# An antibody Fv against the growth inhibitor PemK

## The starting interface

The starting design is an antibody Fv that sits across a helical stretch of the growth inhibitor PemK, from an Actinomycetes bacterium, with VH also reaching the neighbouring loops.

Target: MIPRTGEIWWVEYGQPHPQQPALQRPALVISPAEPETWSYENLVTIPFTKRNRNKFSEVQIDPSSDTGLSMTSWAQCELVRSMPSNSFLHRMGYIDSESWHRIRWTVQSFLDFD

Starting design: VH: QVQLQESGPGLVAPSQSLSITCTVSGFSLTQYDVNWVRQPPGKGLEWLGMILPNGRAKYNSALKSRLSISKDNSKSQVFLKMNSLHTDDTARYYCARNDYPPLLYWGQGTTLTVSS VL: DIVLTQSPASLSASVGETVTITCRASGNINDELAWYQQKQGKSPQLLVYYASKLADGVPSRFSGSGSGTQYSLKINSLQPEDFGSYYCQHFLNLRLTFGGGTKLEIK

Numbering is sequential along each chain, not an antibody scheme. Binder residues are marked VH or VL, and unmarked residues are the target's. All structures and outcomes here come from a prediction model, not from measurement, and real binding may differ.

VL covers Glu98, His101, Arg104 and Gln108. Both chains meet Trp105, through VH Asp33, VH Met50, VL Phe91 and VL Leu94. VH also reaches Arg102, Ser109, the loop holding Asn54 and Phe56, and the acidic pair Asp112 and Asp114.

Each step makes two swaps in the baseline, the best design so far, and is compared with it, so the swaps share each outcome.

## The acidic loop and the helix under VL

Step 1 changes VH arginine 56 to tryptophan and VL tyrosine 49 to arginine. The pair is predicted to be harmless, and the baseline stays. VH Arg56 gives up a salt bridge with Asp112 and a hydrogen bond to the Leu111 backbone, but the tryptophan lies against Asp112, which may compensate. VL position 49 only grazes Glu98 either way.

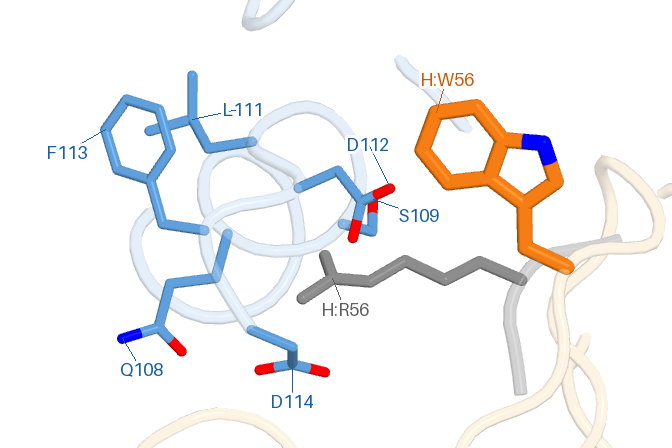
VH arginine 56 to tryptophan near Leu111 and Asp112, with the old side chain gray, the new one orange and target residues blue. Throughout, dashed lines are the polar contacts of just the one model drawn; only those that persist from model to model count as bonds in the text.

Step 2 takes VL asparagine 30 to glutamate and VL tyrosine 50 to leucine. This comes out ahead in the prediction and becomes the baseline. The asparagine hardly reaches Arg104, whereas the glutamate forms a salt bridge with it, a plausible source of the gain. The leucine keeps the tyrosine's packing against Glu98 and His101, and VL Tyr49 now rests against Glu98 and hydrogen-bonds to it.

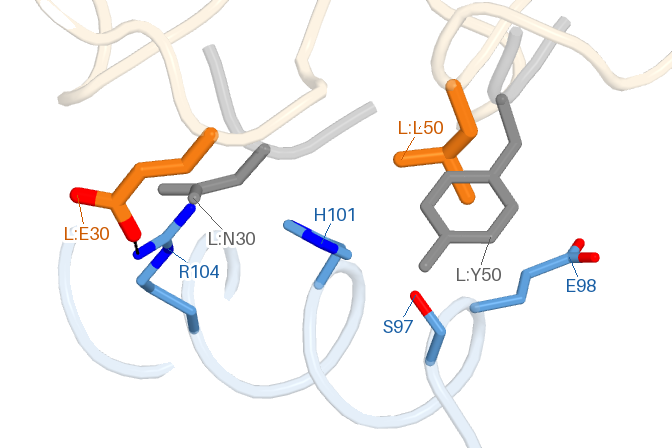
VL asparagine 30 to glutamate and VL tyrosine 50 to leucine, with Glu98, His101 and Arg104.

In step 3, VL leucine 50 goes to arginine and VL leucine 94 to isoleucine. Predicted affinity is lower, so neither is kept. Both retain their old partners, while the arginine adds a hydrogen bond to the Ser97 backbone and the isoleucine reaches Ser109. These contacts do not explain the decline.

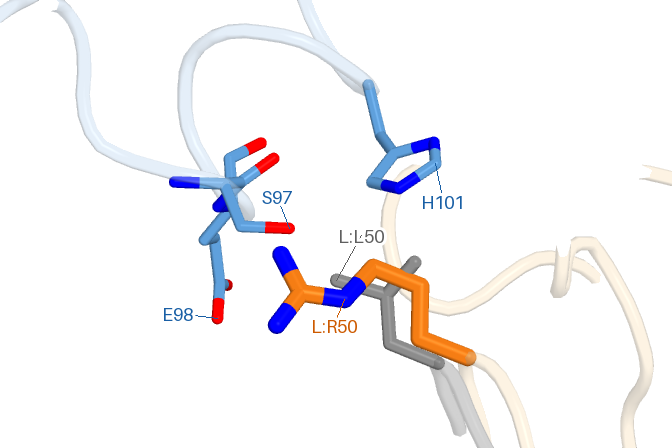
VL leucine 50 to arginine, with Ser97, Glu98 and His101.

Step 4 changes VL leucine 50 to glutamine and VL leucine 94 to methionine. It is inferior by the score and is dropped. The methionine keeps Trp105 and Gln108 and adds Ser109. The glutamine hydrogen-bonds to Ser97 and still meets His101, but it leaves Glu98, as does VL Tyr49. Uncovering Glu98 may cost more than the new bond returns.

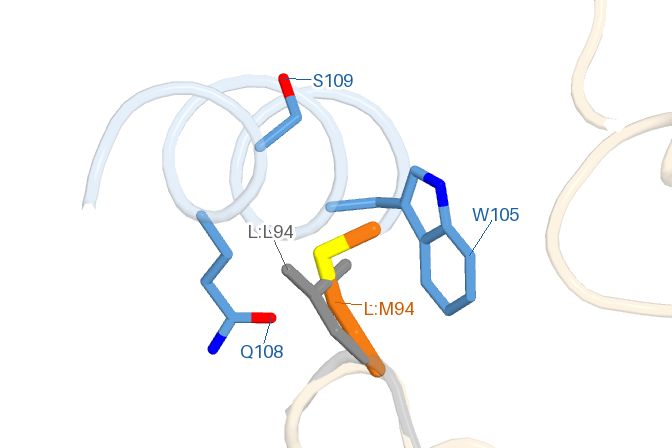
VL leucine 94 to methionine, with Trp105, Gln108 and Ser109.

Step 5 pairs VL tyrosine 49 to aspartate with VL leucine 94 to phenylalanine. It comes out far behind in the prediction and is discarded. The model cannot place this binder reliably, so there are no new contacts to read. An aspartate might repel Glu98, the tyrosine's partner, and a rigid ring might crowd Trp105 and Gln108.

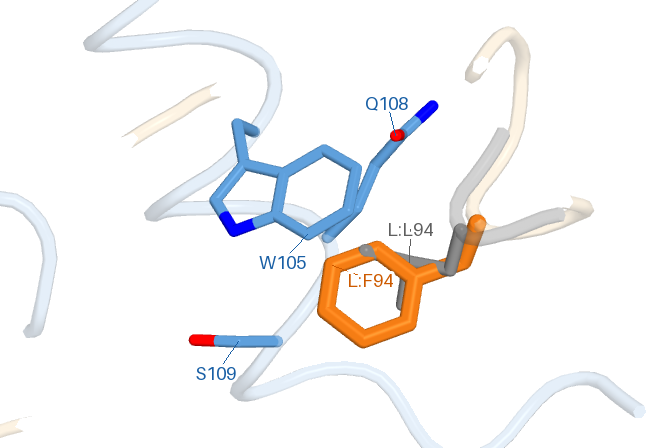
VL leucine 94 to phenylalanine, with Trp105, Gln108 and Ser109.

## CDR-H2 and the VL loops on either side of Trp105

Step 6 swaps VH methionine 50 to glutamine and VH arginine 56 to isoleucine. This is expected to hurt, and the baseline stands. The glutamine still meets Trp105, though with a more polar side chain. The isoleucine only brushes Ser109 and Asp112, losing the arginine's salt bridge and backbone hydrogen bonds, while VH Lys64 pairs with Asp114. Unlike the tryptophan in step 1, isoleucine may be too short to offer packing in exchange.

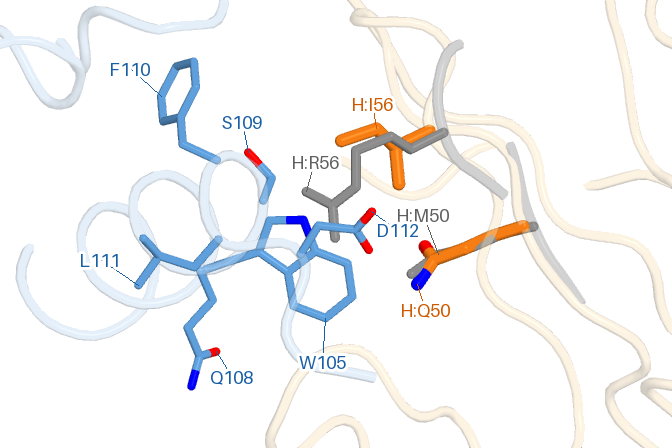
VH methionine 50 to glutamine and VH arginine 56 to isoleucine, with Trp105, Ser109 and Asp112.

Step 7 returns VL leucine 50 to tyrosine and changes VL asparagine 93 to proline. Predicted affinity is much lower, and both are set aside. No trustworthy binding arrangement emerges. Proline cannot replace the asparagine's side-chain hydrogen bonding, previously directed at Gln108, and it could distort CDR-L3. It is the likelier cause, since the starting design accommodates the tyrosine.

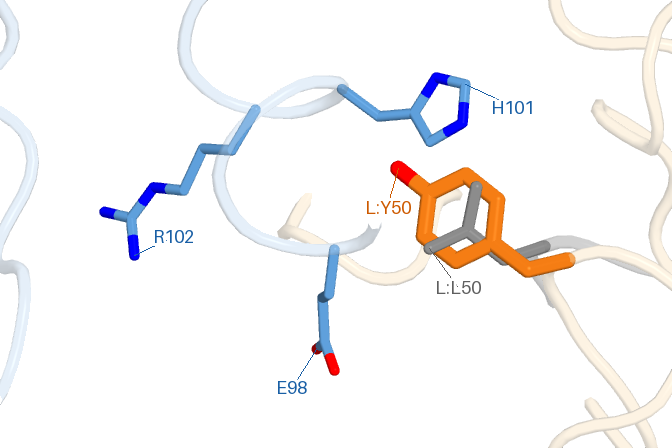
VL leucine 50 to tyrosine, with Glu98, His101 and Arg102.

Step 8 combines VH proline 53 to isoleucine with VL leucine 50 to tyrosine. The design comes out behind in the prediction and is not adopted. Both positions keep their partners, Phe56 for the isoleucine and Glu98 and His101 for the tyrosine. However, VH Arg56 loses its hydrogen bond to the Ser109 backbone and VH Tyr100 leaves His101, suggesting a small shift in fit.

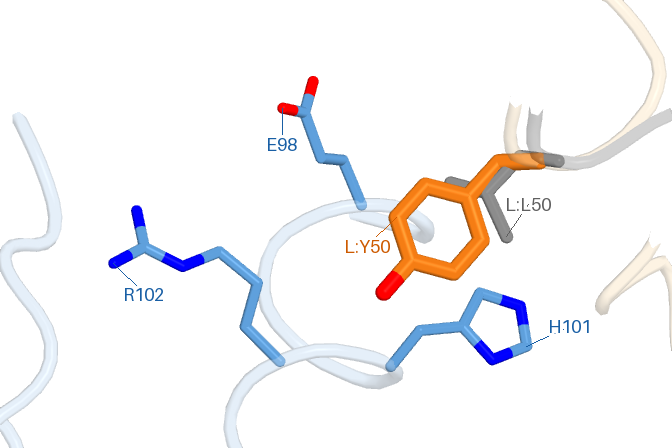
VL leucine 50 to tyrosine, shown beside Glu98, His101 and Arg102.

In step 9, VL leucine 50 becomes threonine and VL asparagine 93 becomes tryptophan. The pair is predicted to be very harmful and is left behind. The tryptophan lies against Gln108 and bonds to it through the backbone. The short threonine loses steady contact with the target, and VL Tyr49 lets go of Glu98. New contacts elsewhere, including a salt bridge from VH Asp99 to Arg102, apparently do not compensate.

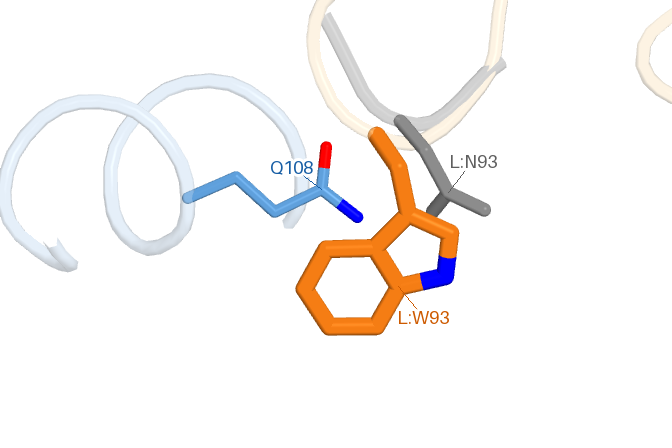
VL asparagine 93 to tryptophan, with Gln108.

Step 10 changes VH methionine 50 to tryptophan and VL tyrosine 49 to arginine. By the score it is inferior, so the baseline holds. The arginine trades the tyrosine's packing and hydrogen bond for a salt bridge with Glu98. The tryptophan loses the methionine's contact with Trp105, and VH Asp33 loses its hydrogen bond there too. The bulky ring may disturb the site that receives Trp105.

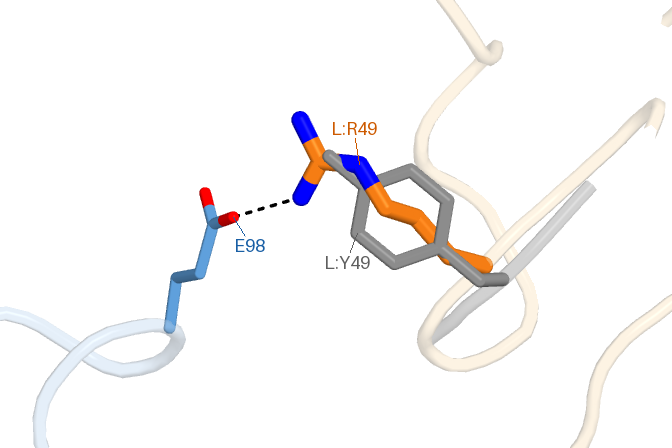
VL tyrosine 49 to arginine, with Glu98.

## Ser109 and the Phe56 loop

Step 11 takes VH leucine 52 to asparagine and VL leucine 92 to glycine. Predicted affinity is higher, and both swaps enter the baseline. Where the leucine simply rests against Ser109, the asparagine hydrogen-bonds to it. An amide suits a serine hydroxyl, which may explain the gain even though VH Arg56 releases the Ser109 backbone. VL position 92 has little target contact before or after.

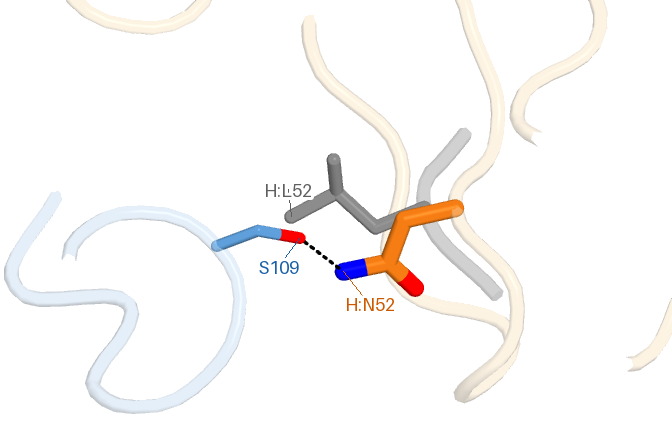
VH leucine 52 to asparagine, with Ser109.

Step 12 swaps VH aspartate 33 to glycine and VH asparagine 52 to valine. The prediction puts it behind, and it is dropped. The hydrogen bonds to Trp105 and Ser109 disappear, and neither new residue holds steady contact with the target. The result suggests that at least one of these polar links matters.

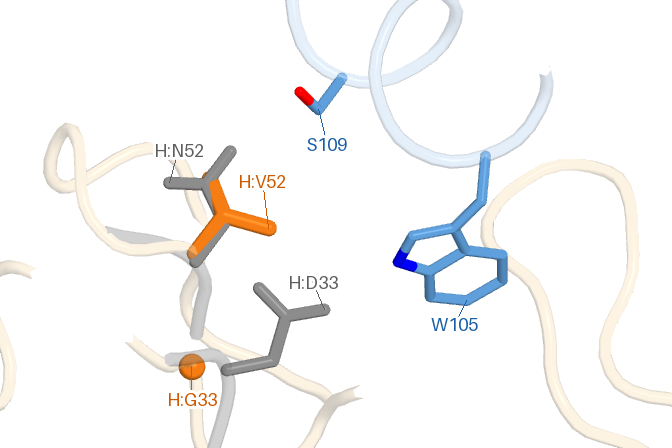
VH aspartate 33 to glycine and VH asparagine 52 to valine, with Trp105 and Ser109.

Step 13 changes VH glutamine 31 to asparagine and VL lysine 53 to alanine. These are expected to hurt and are not kept. One carbon shorter, the asparagine loses the glutamine's hydrogen bond to the backbone of the target's Asn54. The alanine gives up the salt bridge with Glu98, and VH Asn52 and VL Leu94 both part from Ser109. Reach may matter at these edges.

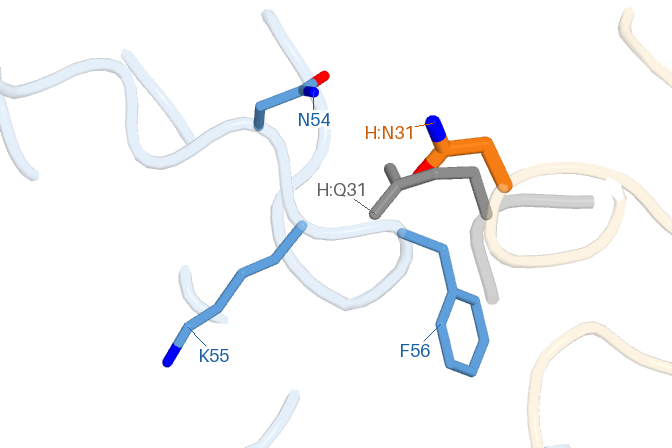
VH glutamine 31 to asparagine, with the target's Asn54, Lys55 and Phe56.

Step 14 pairs VH glutamine 31 to tyrosine with VH lysine 58 to leucine. It is far inferior by the score, leaving the baseline unchanged. The tyrosine lies against Lys55 instead of bonding to the target's Asn54, and the leucine cannot replace the lysine's salt bridges with Asp112 and Asp114. VH Met50 also leaves Trp105 and VH Asn52 loses Ser109. Together these losses probably outweigh the backbone hydrogen bonds that VH Arg56 gains.

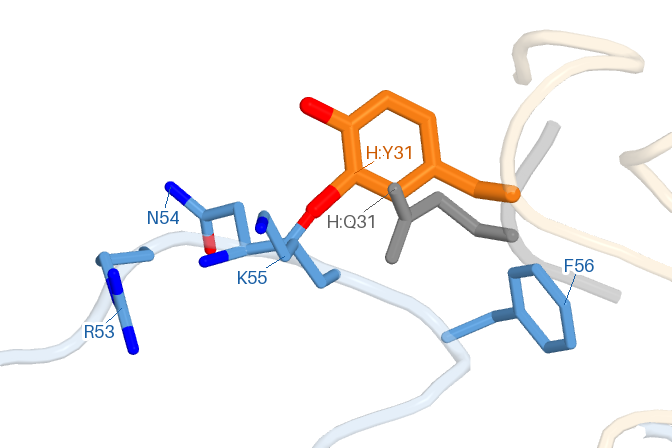
VH glutamine 31 to tyrosine, with the target's Asn54, Lys55 and Phe56.

Step 15 changes VH asparagine 54 to leucine and VH proline 101 to leucine. The pair is predicted to be helpful and becomes the baseline. VH Leu54 keeps the asparagine's contact with Phe56 and extends to Phe110. VH Leu101 nestles against His101, Arg102 and Trp105, where the proline has no lasting contact. Both plausibly bury more nonpolar surface, and VH Asn52 adds a hydrogen bond to the Ser109 backbone.

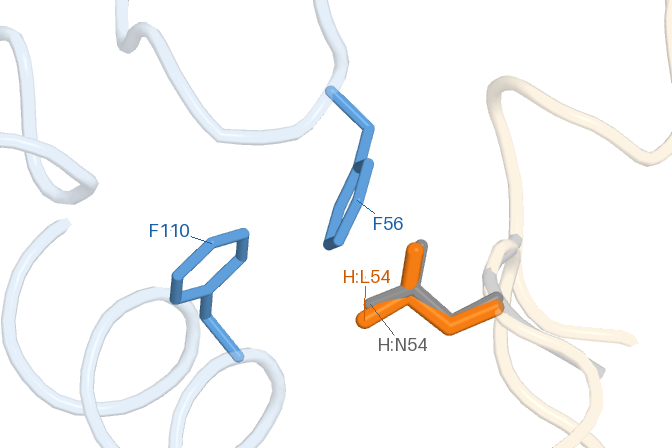
VH asparagine 54 to leucine, with Phe56 and Phe110.

## The whole interface

The best design overall carries VH Asn52, VH Leu54, VH Leu101, VL Glu30, VL Leu50 and VL Gly92. Its predicted affinity is much higher than the starting design's, and the modelled interface is moderately confident.

Final design: VH: QVQLQESGPGLVAPSQSLSITCTVSGFSLTQYDVNWVRQPPGKGLEWLGMINPLGRAKYNSALKSRLSISKDNSKSQVFLKMNSLHTDDTARYYCARNDYLPLLYWGQGTTLTVSS VL: DIVLTQSPASLSASVGETVTITCRASGNIEDELAWYQQKQGKSPQLLVYLASKLADGVPSRFSGSGSGTQYSLKINSLQPEDFGSYYCQHFGNLRLTFGGGTKLEIK

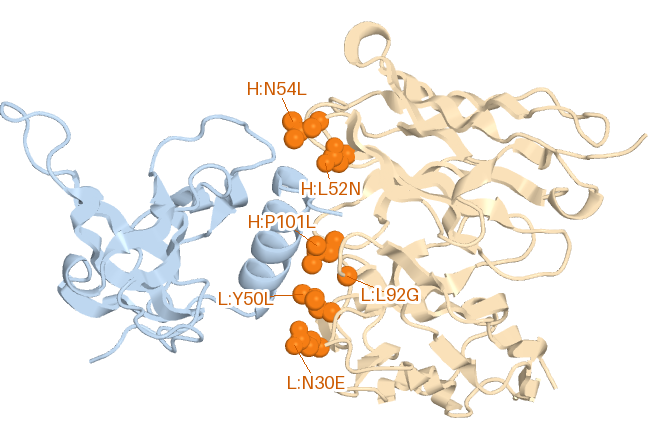
The final complex, with the target pale blue, the binder pale orange and side chains that differ from the start as orange spheres.

Although no swap is tested alone, the predictions favor medium-sized nonpolar side chains against the target's rings: VH Met50, VH Leu101 and VL Leu94 around Trp105, VH Leu54 at Phe56 and Phe110, and VL Leu50 at His101, with VL Tyr49 helping to cover Glu98.

Around these they favor matched charges, with VL Glu30 and VL Glu32 facing Arg104, and VH Arg56 and VH Lys58 facing the acidic loop, though tryptophan appears tolerable at VH position 56. Hydrogen bonds complete the fit: VH Asp33 to Trp105, VH Asn52 to Ser109, VL Asn93 to Gln108 and VH Gln31 to the target's Asn54 backbone.

The predictions argue against shortening or removing those polar partners, placing an acid beside Glu98, adding bulky rings at VH position 50 or VL position 94, and putting proline or tryptophan at VL position 93.